Side-chain edits in a nanobody against Streptococcus gordonii SGO_1052

The binder covers a mostly helical face of the UPF0223 protein SGO_1052 from Streptococcus gordonii, together with a strand and loop near that target's N-terminus. The binder is a nanobody (VHH), numbered sequentially along its chain rather than by an antibody convention. All structures and binding outcomes here are computed predictions, with no measurements behind them.

Target sequence: MNKNYSYPLDLSWSTEELASVLSFLNDVEKAYESKVSAQQLLGSYAVFKEVVPSKAEEKRIGREFESVSGYSLYRAVQAAKNTEKGMISLGK

Starting binder sequence: EVQLVESGGGLVQPGRSLTLSCAASGFTIDNVLMGWYRQAPGKQRELVAAILITLTAYADSVKGRFTISRDNAKNSIYLQMNSLRPEDTALYYCAAYNQDTKQFYWGQGTQVTVSS

The two are predicted to dock like this:
């Protein structure tokens, strides 16, 4: 996990849209590296879905992110949904 | 008060290197989404590099030439820019995402000019 990840950026995204996507990915990373509140992760996921409403695109982004990080967007979102009000930590 | 202060910009010839620094105050940068953006005259501000906890992301145009890094002890991020090209000429901004307000904090920017 110490390699530089080169993630292709969608040039059509505004600065705010890029921030929304990266903020959600950062929350997923927090879930694995330490902990993050379920409410915070679901909040950033909702904003991410406004930028990436297509399930196919979400899955593509998730596969790409998991291939380089080992972190699953799906697992993080499901854990947050199951926890509802609390912290999630998916472990190292 | 949150502040981001960039430094390290300048005028350099193509093929040379520069290192940009961004010192943060008013918050700790641990686990904070941070990045470098740039804006050339007449263009929109664009993401150059971002750093999460362990992962980095780069614009395609800078992959392999630029490296973002974080030093939590100095509360700073850096951008190592190698093999600079004239098209890298821009005002470079440090940015941090505030999860409480869902807003970016921006620095004032540091000018990088690459010219023969």
């Amino acid at each position: 996990m110490n390699k530089n990840y080169s993630y292709p950026l969608d040039l059509s995204w505004s600065t705010e849209e890029l921030a929304s996507v990266l903020s959600f990915l950062n929350d997923v990373e927090k879930a694995y590296e330490s902990k993050v509140s379920a409410q915070q992760l679901l909040g950033s996921y909702a904003v991410f879905k406004e930028v990436v409403p297509s399930k196919a695109e979400e899955k593509r982004i998730g596969r790409e992110f998991e291939s380089v990080s080992g972190y699953s967007l799906y697992r993080a979102v499901q854990a947050a949904k199951n926890t509802e009000k609390g912290m999630i930590s998916l472990g190292k | 008060e949150v502040q981001l202060v960039e430094s390290g910009g300048g005028l350099v010839q193509p093929g040379r290197s520069l290192t940009l620094s961004c010192a943060a105050s008013g918050f700790t940068i641990d686990n904070v989404l941070m990045g470098w953006y740039r804006q050339a005259p007449g263009k929109q501000r664009e993401l150059v590099a971002a750093i999460l906890i362990t992962l980095t992301a780069y614009a395609d145009s800078v992959k392999g030439r630029f490296t973002i890094s974080r030093d939590n002890a100095k509360n700073s991020i850096y951008l190592q820019m190698n093999s600079l090209r004239p098209e890298d000429t821009a005002l470079y901004y440090c940015a941090a995402y505030n999860q409480d307000t869902k807003q970016f904090y921006w620095g004032q920017g540091t000018q990088v000019t690459v010219s023969s």

In the starting design, CDR2 gathers around target E29 and reaches the strand at Y5. CDR1 meets target L22 and N26, while CDR3 follows the helical surface from T15 to K30. Each variant is made from the best design so far, initially this one.

Following two CDR1 edits, I to T at position 29 and V to T at position 32, the complex shows essentially unchanged predicted binding. Binder position 29 has no lasting target contact with either side chain, and T32 loses the faint touch of V32 on target N26. A hydrogen bond from the binder's N31 backbone to target N26 also disappears, apparently at little cost. Neither edit is kept.

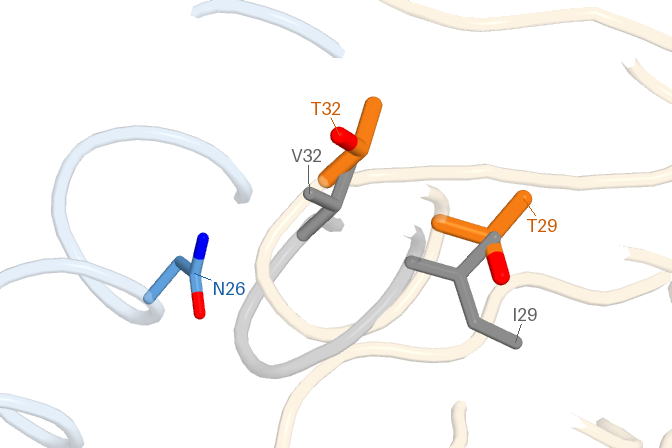
The edits I to T at position 29 and V to T at position 32 are shown with target N26, with old side chains gray, new ones orange and target residues blue. The close-ups each come from a single predicted structure, whose polar contacts are dashed; only those that persist from model to model count as bonds in the text.

The variant with L to M at position 55, in CDR2, will presumably bind on par with the best design so far. Leucine rests against target Y5, F65 and S69, and the longer methionine also reaches K3, E29 and V68. Binder T56 meanwhile loses its hydrogen bond to the target's Y5 backbone, which may offset the wider coverage. Leucine stays.

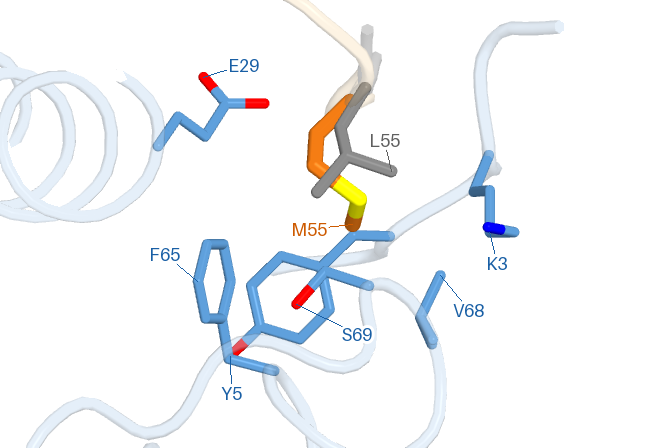
The edit L to M at position 55 is shown with target K3, Y5, E29, F65, V68 and S69.

With I to G at position 53, also in CDR2, predicted affinity is probably lower than that of the best design so far. Isoleucine lies across target E29, K30 and E33, and its backbone hydrogen-bonds to E29. Glycine keeps none of these contacts, and the binder shifts on the target. Removing the side chain plausibly both empties the site and loosens the loop, and the edit is dropped.

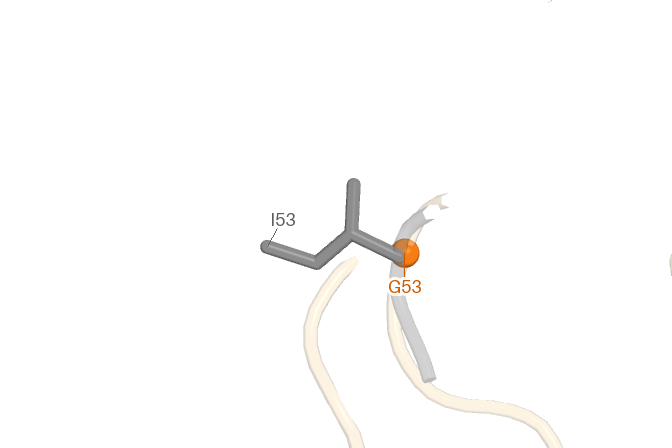
The edit I to G at position 53 is shown with the old binder superimposed on the new placement.

Next to the best design so far, the variant with I to K at position 53 is predicted to bind worse. It finds no reliable placement, so its contacts cannot be read. Lysine might seem suited to target E29 and E33, but target K30 is also close, and a flexible charged chain may cover this patch less well than isoleucine. I53 is retained.

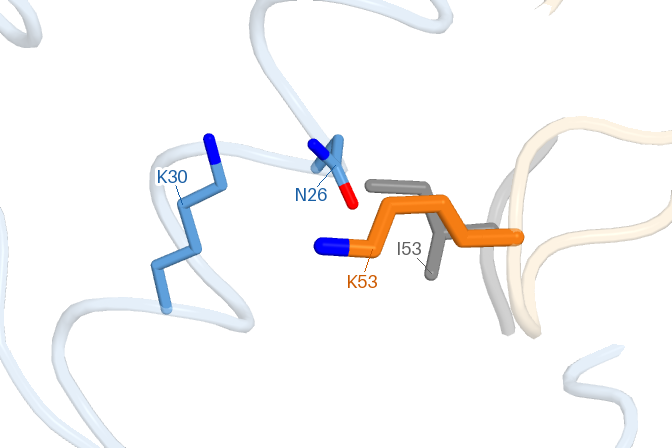
The edit I to K at position 53 is shown on superimposed binders with target N26 and K30.

Following Y to I at position 58 in CDR2 and Q to L at position 99 in CDR3, the complex shows impaired predicted binding. The edits remove a ring that rests on target S6 and an amide that hydrogen-bonds to target D27 and K30. The new arrangement is too uncertain to interpret, and the loss cannot be assigned to either edit. Both are discarded.

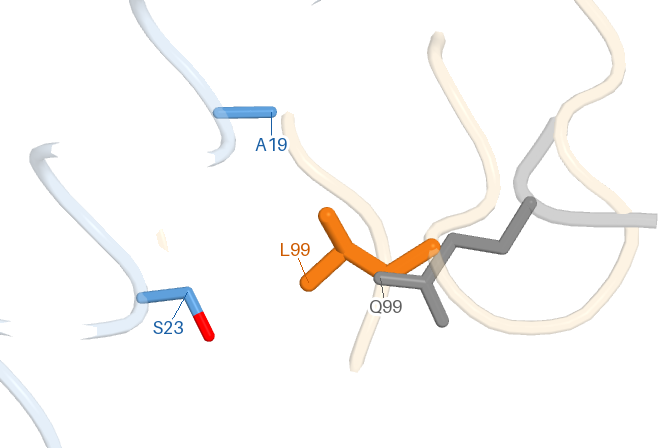
The edit Q to L at position 99 is shown on superimposed binders with target A19 and S23.

The variant with L to N at position 33, in CDR1, is expected to bind more strongly than the best design so far. Leucine sits against target L22, whereas asparagine only grazes A19, L22, S23 and N26. An amide may suit this partly polar stretch of helix, although such light contacts do not explain the gain. N33 is carried forward.

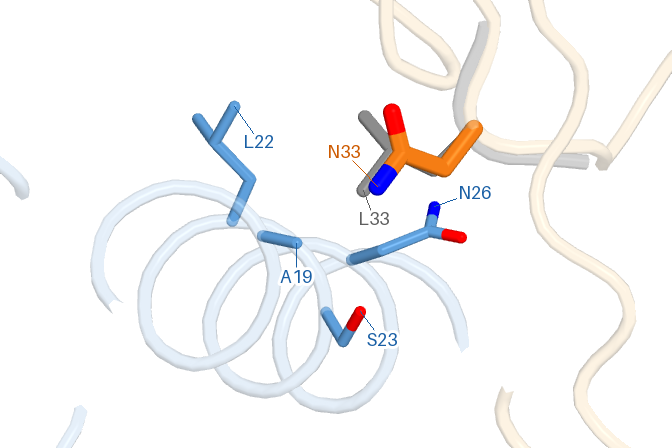
The edit L to N at position 33 is shown with target A19, L22, S23 and N26.

With Y to S at position 58, predicted affinity is slightly lower than that of the best design so far. Tyrosine here skims target S6, Y7 and L9, while serine makes a backbone hydrogen bond to S6. Binder T56 gains hydrogen bonds to the target strand, but binder L52 and I53 lose packing against target E29 and E33, respectively. The exchange seems mildly unfavorable, and tyrosine stays.

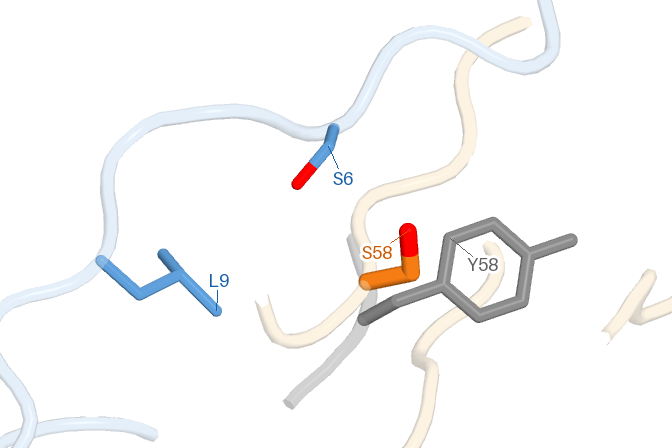
The edit Y to S at position 58 is shown with target S6 and L9.

Next to the best design so far, the variant with T to Y at position 54, in CDR2, is predicted to bind about equally well. Threonine's side-chain hydrogen bond to target E29 gives way to packing against K3, Y5 and E33. Backbone hydrogen bonds to target Y5 and E29 persist, which may be why so different a side chain is tolerated. The edit is not adopted.

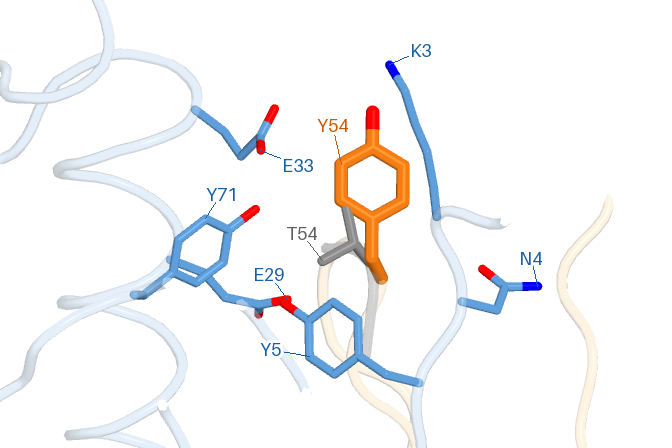
The edit T to Y at position 54 is shown with target K3, Y5, E29 and E33.

Following I to Y at position 53, the complex shows severely impaired predicted binding. Isoleucine's fit over target E29, K30 and E33 is replaced by no dependable arrangement. The ring may be too bulky, and together with glycine and lysine it suggests a need for a medium-sized aliphatic side chain. Isoleucine remains.

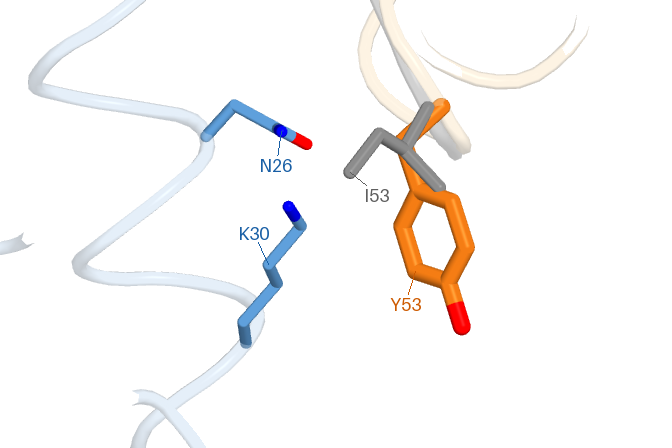
The edit I to Y at position 53 is shown on superimposed binders with target N26 and K30.

The variant with T to N at position 56, in CDR2, will presumably bind about as well as the best design so far. Threonine touches target N4 and pairs its backbone with Y5 and Y7. Asparagine hydrogen-bonds to target N2, and its backbone pairs with K3 and Y5. The pairing thus slides along the strand without evident benefit, and threonine is kept.

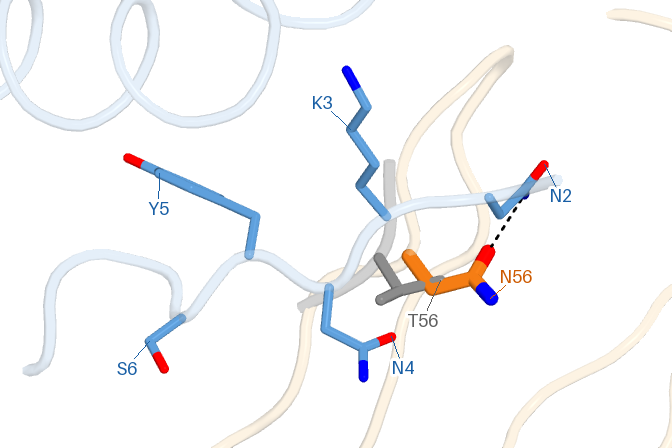
The edit T to N at position 56 is shown with target N2, K3, N4, Y5 and S6.

With Q to I at position 99 and K to R at position 102, both in CDR3, predicted affinity is far higher than that of the best design so far. Glutamine hydrogen-bonds to target K30 and Q40, whereas isoleucine settles among S20, S23, S44 and V47. Lysine has no persistent partner, whereas arginine leans on target V47 and forms a salt bridge with E50. Binder N33 also gains a hydrogen bond to the target's A19 backbone, as does binder Y97 to target S20. Burying this patch of small side chains plausibly outweighs polar bonds that compete with water, but this variant cannot separate the edits. Both are carried forward.

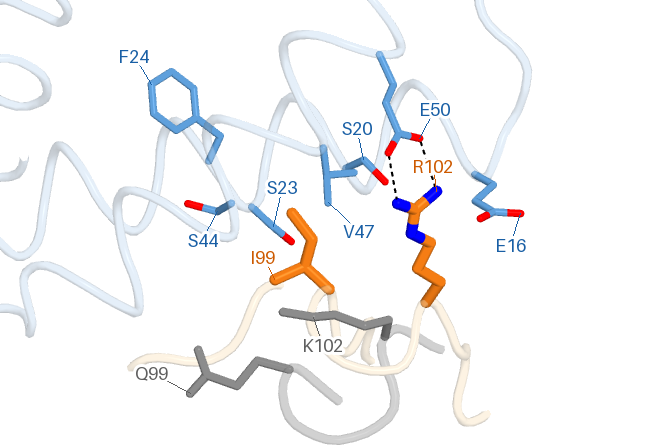
The edits Q to I at position 99 and K to R at position 102 are shown on superimposed binders with target S20, S23, S44, V47 and E50.

Next to the best design so far, the variant with L to I at position 55 is predicted to bind slightly better. Both residues press against target E29 and F65 and hydrogen-bond to E29 through the backbone, but isoleucine exchanges contact with Y5 for S69. Branching nearer the backbone may fit this site a little more closely. I55 is kept.

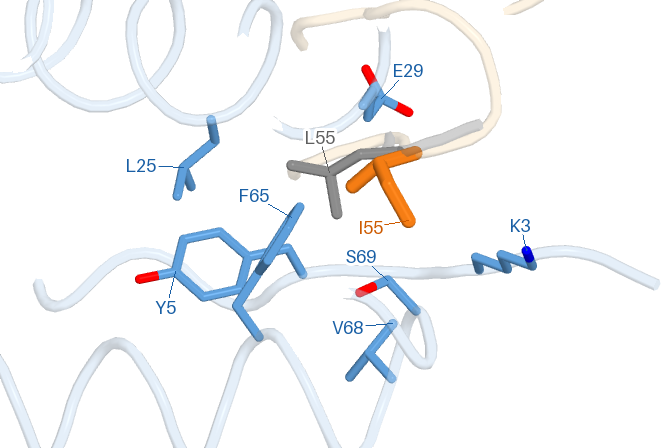
The edit L to I at position 55 is shown with target Y5, E29, F65 and S69.

Following two CDR2 edits, L to K at position 52 and A to K at position 59, the complex shows greatly impaired predicted binding. Leucine nestles against target L22, L25, N26 and E29, while alanine has no regular contact. The variant's placement is unresolved. Burying a charge at position 52 is a plausible cause, though the edits are not tested apart, and neither is retained.

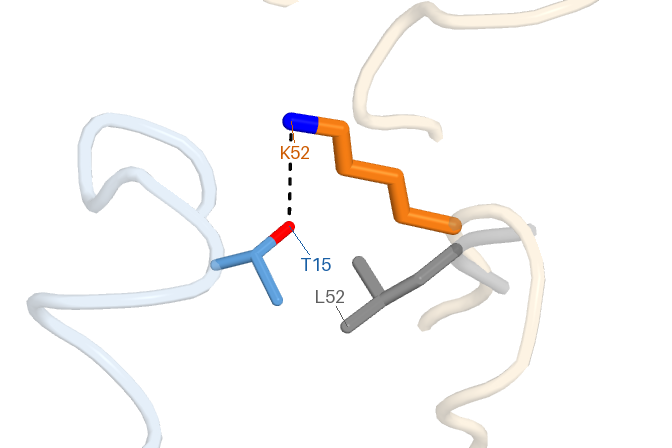
The edit L to K at position 52 is shown on superimposed binders with target T15.

The variant with A to Q at position 59 and Y to L at position 97 will presumably bind far more weakly than the best design so far. Glutamine picks up contact with target L11. In CDR3, tyrosine covers target E16, A19 and S20 and hydrogen-bonds to S20, whereas leucine meets A19 and S23 without that bond. The binder shifts, and its N33 loses hydrogen bonds to target A19 and S23. Tyrosine may help hold the binder in place, but an effect of glutamine cannot be excluded. Both edits are dropped.

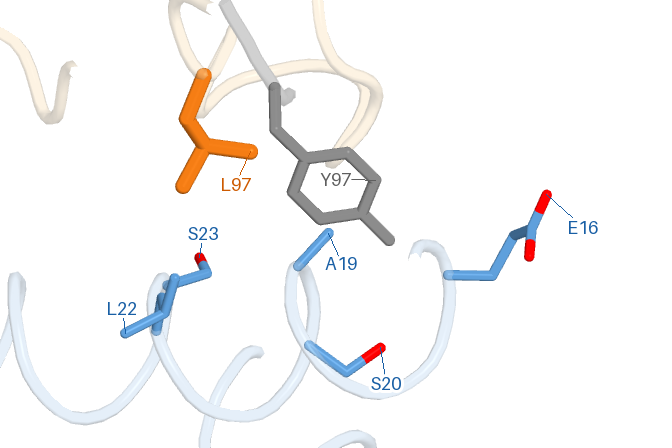
The edit Y to L at position 97 is shown with target E16, A19, S20, L22 and S23.

With R to K at position 102, predicted affinity is about the same as that of the best design so far. Lysine preserves contact with target V47 but lacks the salt bridge to E50. Because this reversal costs so little, I99 probably accounts for most of the earlier joint gain. Arginine stays.

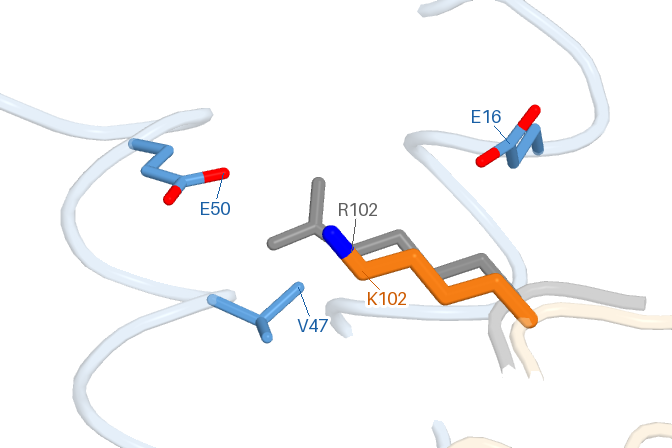
The edit R to K at position 102 is shown with target E16, V47 and E50.

The best design overall carries L to N at position 33, L to I at position 55, Q to I at position 99 and K to R at position 102. It is predicted to bind far better than the starting design, and its interface is modelled with moderate confidence.

Final binder sequence: EVQLVESGGGLVQPGRSLTLSCAASGFTIDNVNMGWYRQAPGKQRELVAAILITITAYADSVKGRFTISRDNAKNSIYLQMNSLRPEDTALYYCAAYNIDTRQFYWGQGTQVTVSS

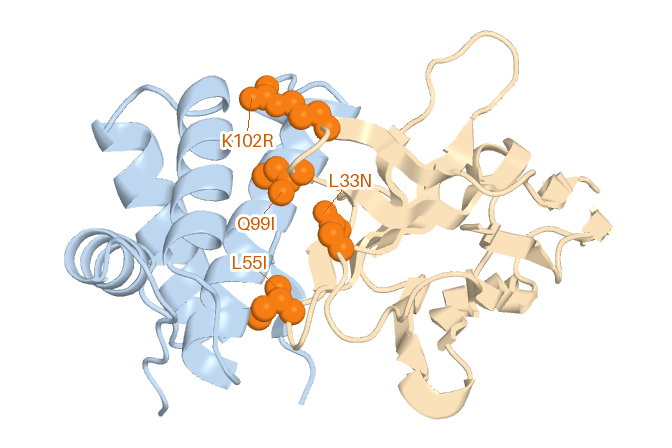
The final complex is shown with the target pale blue, the binder pale orange and side chains that differ from the start as orange spheres.

The predictions favor a binder whose CDR2 backbone hydrogen-bonds to target E29 and pairs with the N-terminal strand, with aliphatic side chains at binder positions 52, 53 and 55. Around target A19, S20 and S23, they favor a small amide at binder position 33, probably tyrosine at 97, and isoleucine at 99, reaching toward target S44 and V47. Hydrophobicity alone may not suffice at 99, since leucine there fares worse when paired with isoleucine at 58. Binder positions 29, 32, 54, 56 and 102 tolerate the alternatives tried. The predictions disfavor glycine, lysine or tyrosine at 53, mildly disfavor serine at 58, and strongly disfavor the paired edits that put lysine at 52 or remove the ring at 97.